# Shaping a minibinder against the toxin RelE

The starting design is a 90-residue minibinder modelled against RelE, an addiction module toxin from Alphaproteobacteria. Every structure and binding effect here is computed, not measured.

Target sequence: MAYKIIMSTPLHAVAETPQYLKDCAAAGLTEDERKAIVDSVAGDPRQGVEIRGSGGVRKIRVAGRGKGKSGGYRVMLAYITPHAPVYLLALLSKGDRANFTAAEITGFKALTTAIGQYWRKGQE

Starting binder: MKLYEVAELAELEDGEYVITKGHLSKKVGDYRLYFAHREITKEEIEEEIKKYKKILKKGKIEPFREILKAKIKFLEAVLKKVEELEKEEE

The binder's third strand pairs with the target's strand around Val14 and Glu16, while its second and third helices rest against the target's His83, Tyr118 and Trp119. Each mutant is made from the best design so far, the current lead, and compared with it.

## 1. What happens when binder Leu68 becomes Lys?

Predicted affinity is lower. Leucine lies against the target's Tyr118 and Trp119, whereas the lysine mutant cannot be placed reliably. A long, charged side chain probably suits this aromatic patch poorly.

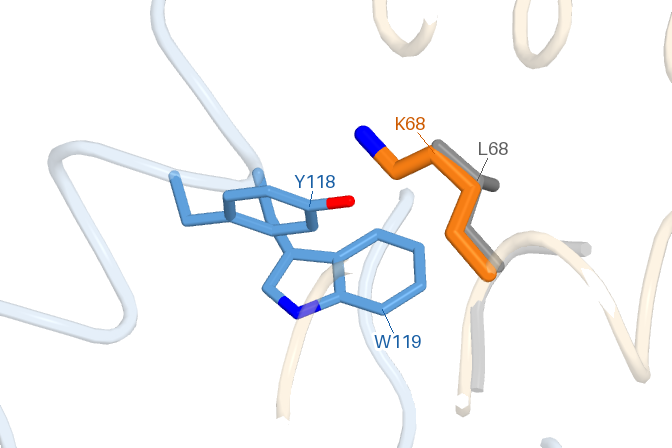
Leu68 to Lys beside target Tyr118 and Trp119, with the old side chain gray, the new one orange and target residues blue. Here and below, any dashes link polar atoms that lie close in one sampled model; the text follows the consensus of the predictions, so the two can differ.

## 2. How does changing binder Phe64 to Leu fare?

It lowers predicted affinity. The phenylalanine meets the target's Tyr87, Ala114, Ile115 and Tyr118, and with leucine the binding position is uncertain. Leucine is also hydrophobic, so the ring's breadth may be what matters.

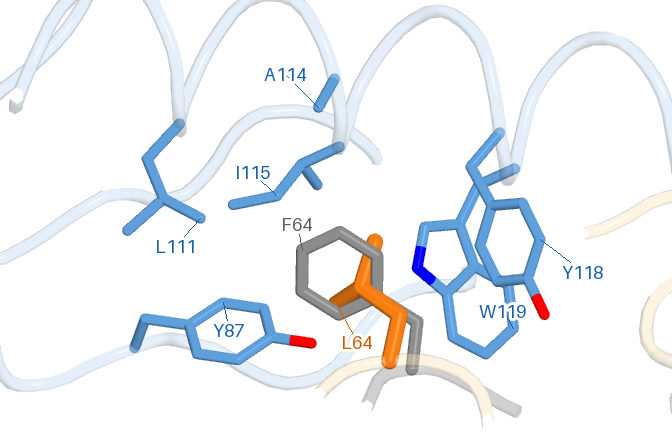
Phe64 to Leu among target Tyr87, Ile115, Tyr118 and Trp119.

## 3. What comes of turning binder Glu39 into Gly?

Predicted affinity is higher, and this mutant becomes the lead. Glutamate touches the target's Ile5, while glycine makes no lasting contact. The loop may benefit from flexibility, or from shedding a charge beside a hydrophobic residue.

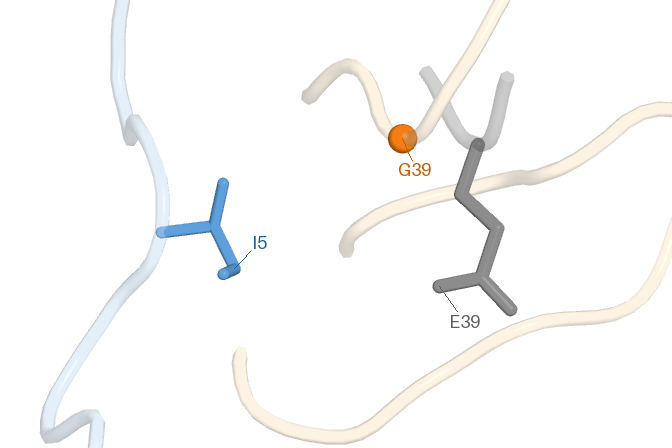
Glu39 to Gly near target Ile5.

## 4. What about binder Leu33 to Trp, His37 to Val and Ile55 to Thr together?

Predicted affinity is far lower, and no dependable complex emerges. In the lead, Leu33 touches the target's Ala15 and Pro85, His37 its Leu11, and Ile55 its Tyr118, Trp119 and Gly122. Tryptophan could crowd the strand, or the smaller residues could leave gaps; their effects cannot be separated.

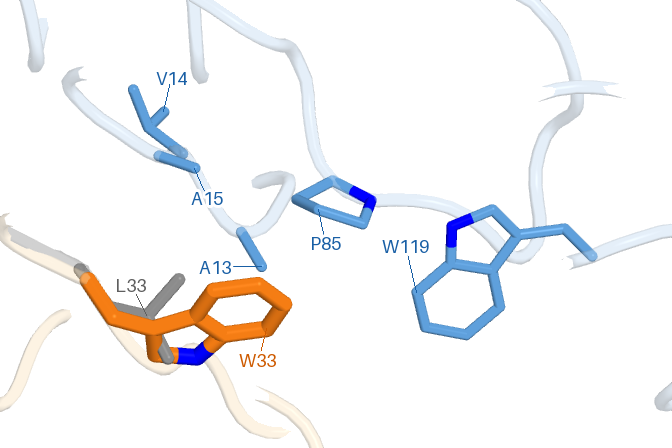
Leu33 to Trp near target Ala13, Ala15, Pro85 and Trp119.

## 5. How do binder Arg32 to Tyr, Glu44 to Gln and Lys54 to Ser combine?

The mutant has lower predicted affinity. Tyrosine keeps the backbone hydrogen bond to the target's Glu16, rests on that residue and Leu21, and removes a positive charge near its Arg34. Positions 44 and 54 make little or no contact either way. These seemingly helpful changes do not explain the loss.

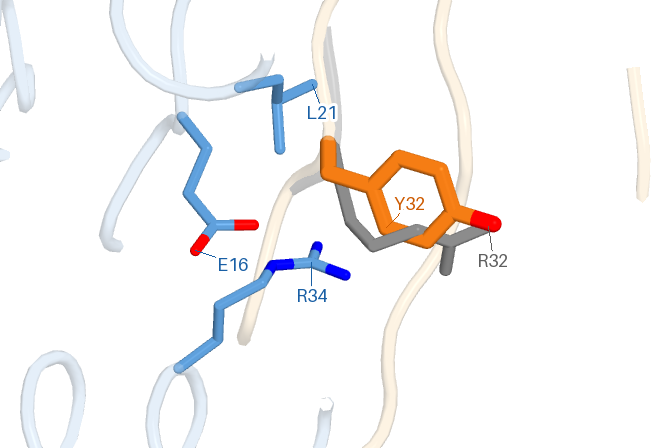
Arg32 to Tyr near target Glu16, Leu21 and Arg34.

## 6. What does binder Leu33 to Tyr do alone?

Predicted affinity is about the same, so the lead stays. Tyrosine keeps contact with the target's Pro85 and trades Ala15 for Ala13. There appears to be room for a single ring, without any clear benefit.

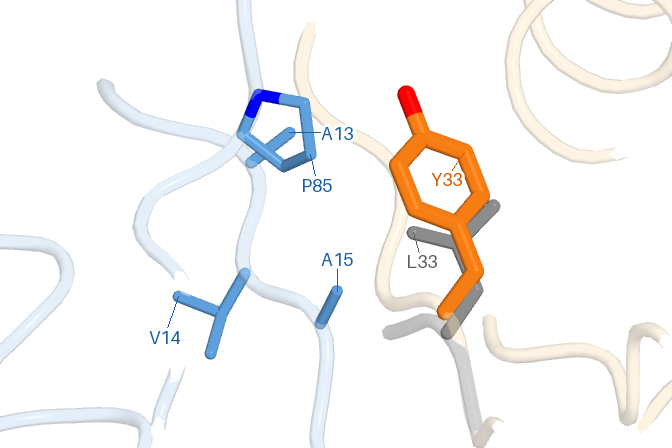
Leu33 to Tyr beside target Ala13, Ala15 and Pro85.

## 7. What if binder Asp30 becomes Arg?

Reversing this charge gives lower predicted affinity. Both side chains touch the target's Pro18, so the local contacts offer no explanation. Farther off, binder Ile55 loses the target's Tyr118, while binder Ile67 gains its Trp119.

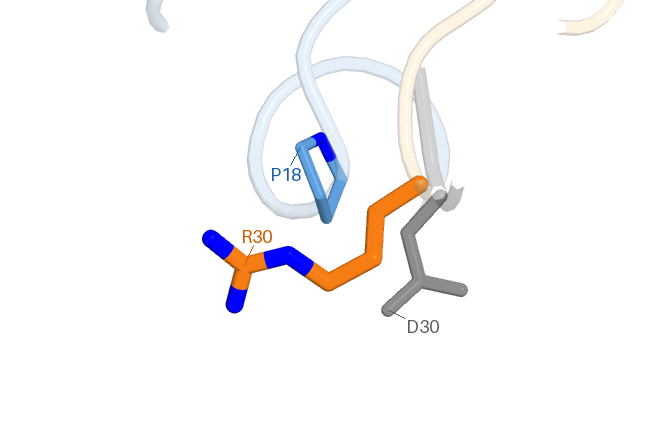
Asp30 to Arg beside target Pro18.

## 8. How does binder Leu68 to Phe turn out?

Predicted affinity is far lower, and the model finds no convincing placement. A ring might seem a natural partner for the target's Tyr118 and Trp119, but the space leucine fills is probably too tight. Both residues tried here reach farther than leucine.

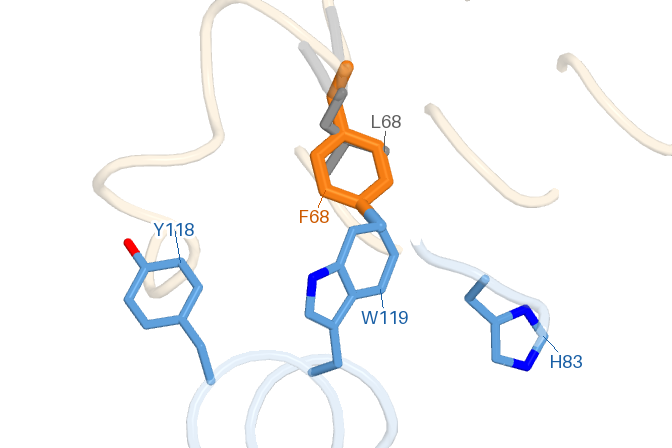
Leu68 to Phe near target His83, Tyr118 and Trp119.

## 9. What follows from binder Glu16 to Asp, Tyr31 to His and Leu75 to Phe?

Together they lower predicted affinity. Binder position 16 stays off the interface, and Phe75 newly reaches the target's Leu11. His31 keeps the target's Thr17 and Pro18 but exchanges its Tyr87 for its Glu16. Losing that aromatic neighbor may cost something, though no mutant isolates it.

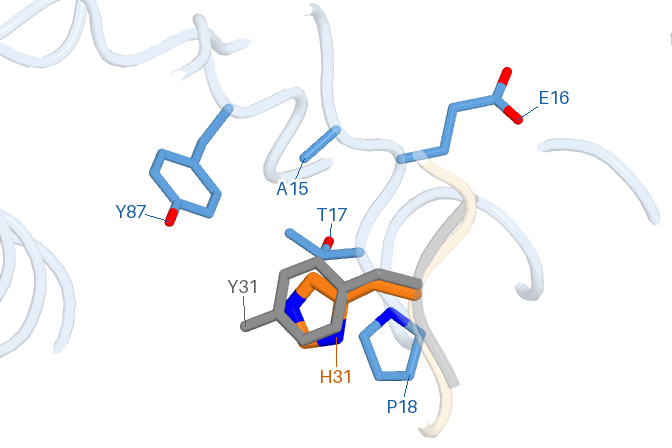
Tyr31 to His near target Glu16, Thr17, Pro18 and Tyr87.

## 10. What is the effect of binder Thr20 to Asp with Tyr52 to Asn?

Predicted affinity is higher, and both replacements are carried forward. Threonine has no steady partner, but aspartate forms a salt bridge with the target's Lys35. Tyr52 leans on the target's His83, which the smaller asparagine only grazes, and binder Glu48 now hydrogen-bonds to that histidine. Either new polar interaction could contribute.

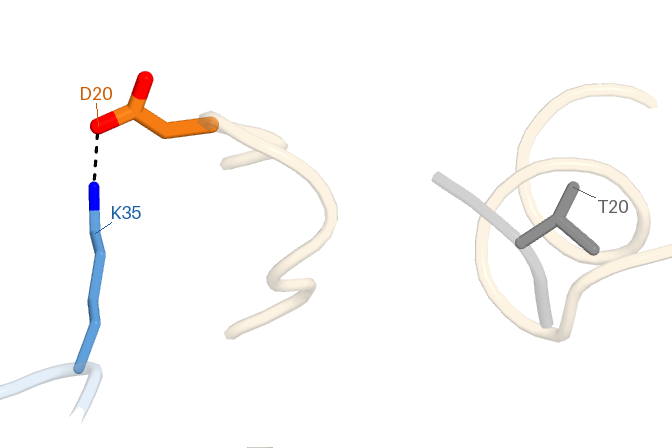
Thr20 to Asp beside target Lys35, with the old binder overlaid on the new pose.

## 11. What happens with binder Lys51 to Glu?

Predicted affinity is essentially unchanged, and lysine is retained. Both residues rest against the target's His83, suggesting that this contact depends little on charge.

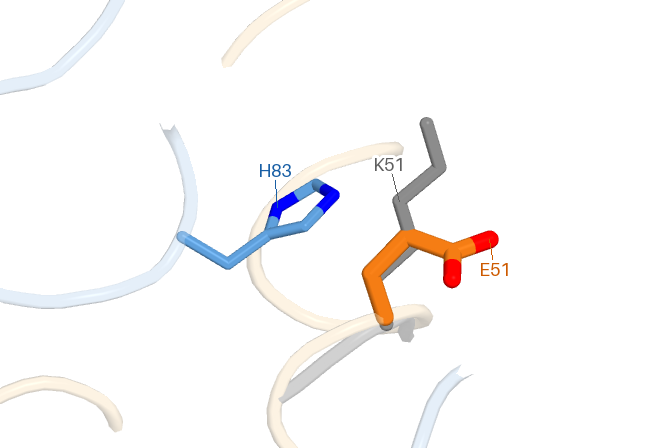
Lys51 to Glu beside target His83.

## 12. What if binder Gly39 returns to Glu and Glu48 becomes Ala?

The pair has lower predicted affinity. Glycine's faint contacts with the target's Met7, Ser8 and Thr9 disappear, and alanine cannot make Glu48's hydrogen bond to the target's His83. The reversal undoes an earlier gain, so the lost bond cannot be assigned all the blame.

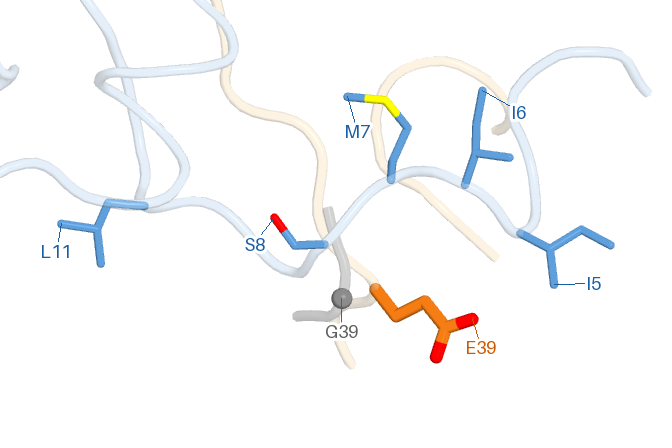
Gly39 to Glu near target Ile5, Met7, Ser8 and Leu11.

## 13. What does binder Leu68 to Asn bring?

It brings higher predicted affinity and a new lead. Leucine by now touches only the target's Tyr118; asparagine hydrogen-bonds to it and also meets Trp119. Set beside lysine and phenylalanine, both tried on earlier leads, this suggests a compact site that rewards a short, neutral hydrogen-bonding group.

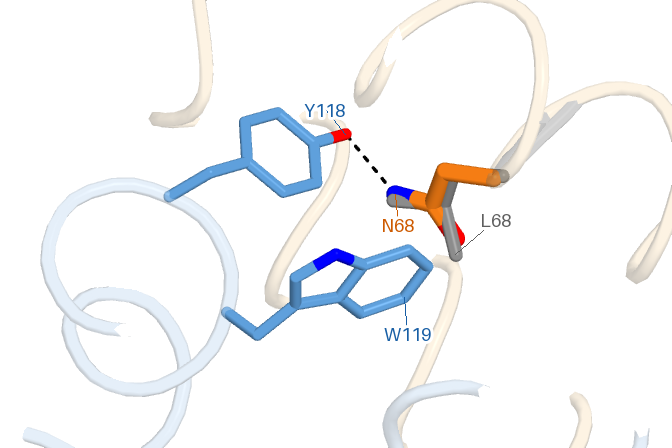
Leu68 to Asn beside target Tyr118 and Trp119.

## 14. How does binder Lys58 to Tyr compare?

Predicted affinity stays about level, and the lead stands. Lysine just brushes the target's Glu124, while tyrosine lies along its Lys121. Other contacts come and go, so gains and losses may cancel at this edge.

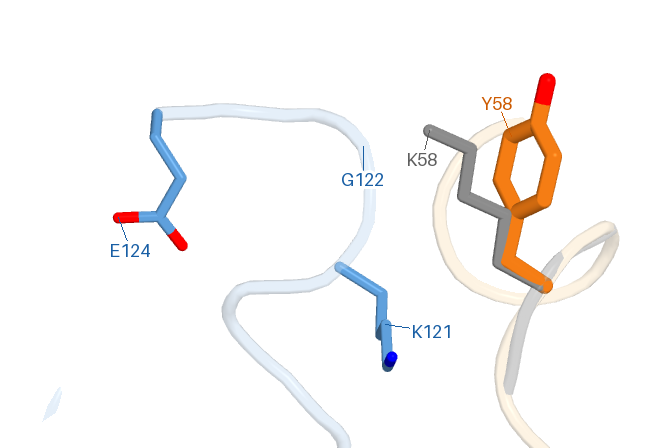
Lys58 to Tyr near target Lys121, Gly122 and Glu124.

## 15. What results from binder His37 to Tyr, Phe64 to Tyr and Arg65 to Lys?

Predicted affinity is higher, and all three enter the lead. Tyr37 keeps the target's Leu11 and adds its His12. Tyr64 preserves phenylalanine's contacts and adds the target's Trp119, while Lys65 touches its Tyr118 as arginine does. Binder Asn52 also gains a hydrogen bond to the backbone of target His83. Broader aromatic contact may help, but the credit belongs to the group.

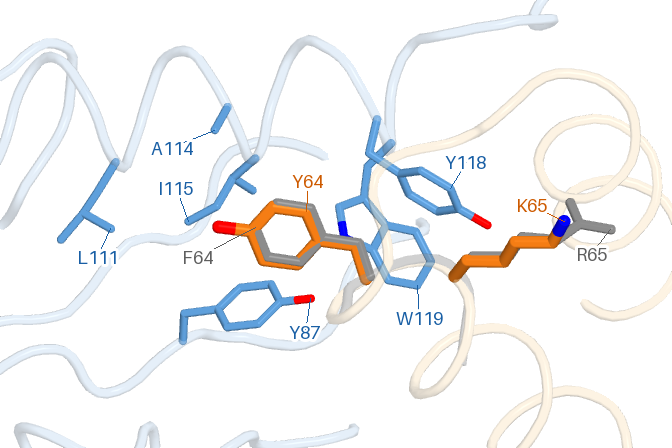
Phe64 to Tyr and Arg65 to Lys near target Tyr87, Ile115, Tyr118 and Trp119.

## 16. What happens when binder Glu48 becomes Lys?

Predicted affinity is lower. Glutamate touches the target's Leu11 and hydrogen-bonds to its His83; lysine leaves the histidine and bonds to the Leu11 backbone instead. Since the alanine mutant also loses the His83 bond, that interaction seems worth keeping.

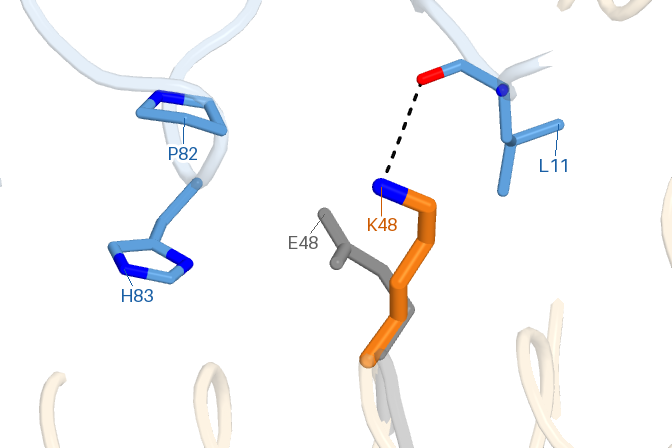
Glu48 to Lys near target Leu11, Pro82 and His83.

## The resulting design

Mutant 15 is the best overall, with a confidently modelled interface and far higher predicted affinity than the start. It carries Thr20 to Asp, His37 to Tyr, Glu39 to Gly, Tyr52 to Asn, Phe64 to Tyr, Arg65 to Lys and Leu68 to Asn.

Final binder: MKLYEVAELAELEDGEYVIDKGHLSKKVGDYRLYFAYRGITKEEIEEEIKKNKKILKKGKIEPYKEINKAKIKFLEAVLKKVEELEKEEE

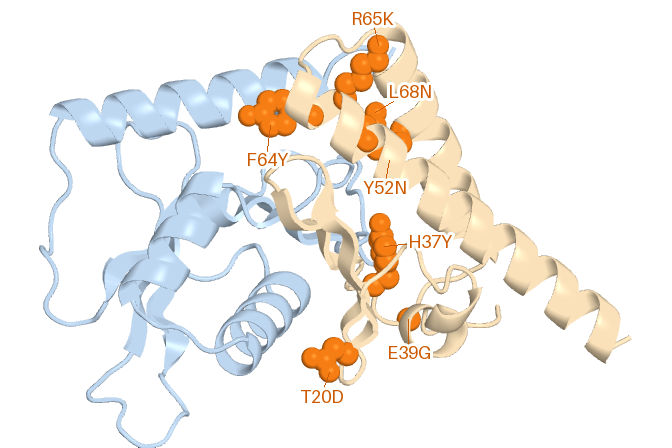
The final complex, with the target pale blue, the binder pale orange and side chains that differ from the start as orange spheres.

## What this target wants from a binder

The predictions favor a binder strand that pairs with the target's backbone at His12, Val14 and Glu16, supported by Tyr31, Tyr34 and leucine or tyrosine at 33. In the following binder loop, glycine is preferred to glutamate at 39.

Against the target's patch of Tyr87, Ile115, Tyr118 and Trp119, they favor an aromatic ring at binder position 64 and a compact asparagine at 68. Polar anchors complete the modelled interface: binder Asp20 and His23 meet the target's Lys35 and Asp39, while binder Glu48, Asn52 and Lys71 hydrogen-bond to its His83. Binder positions 51 and 58 tolerate the changes tried.

The computed results argue against leucine at binder position 64, long or bulky side chains at 68, and a positive charge at 30 or 48.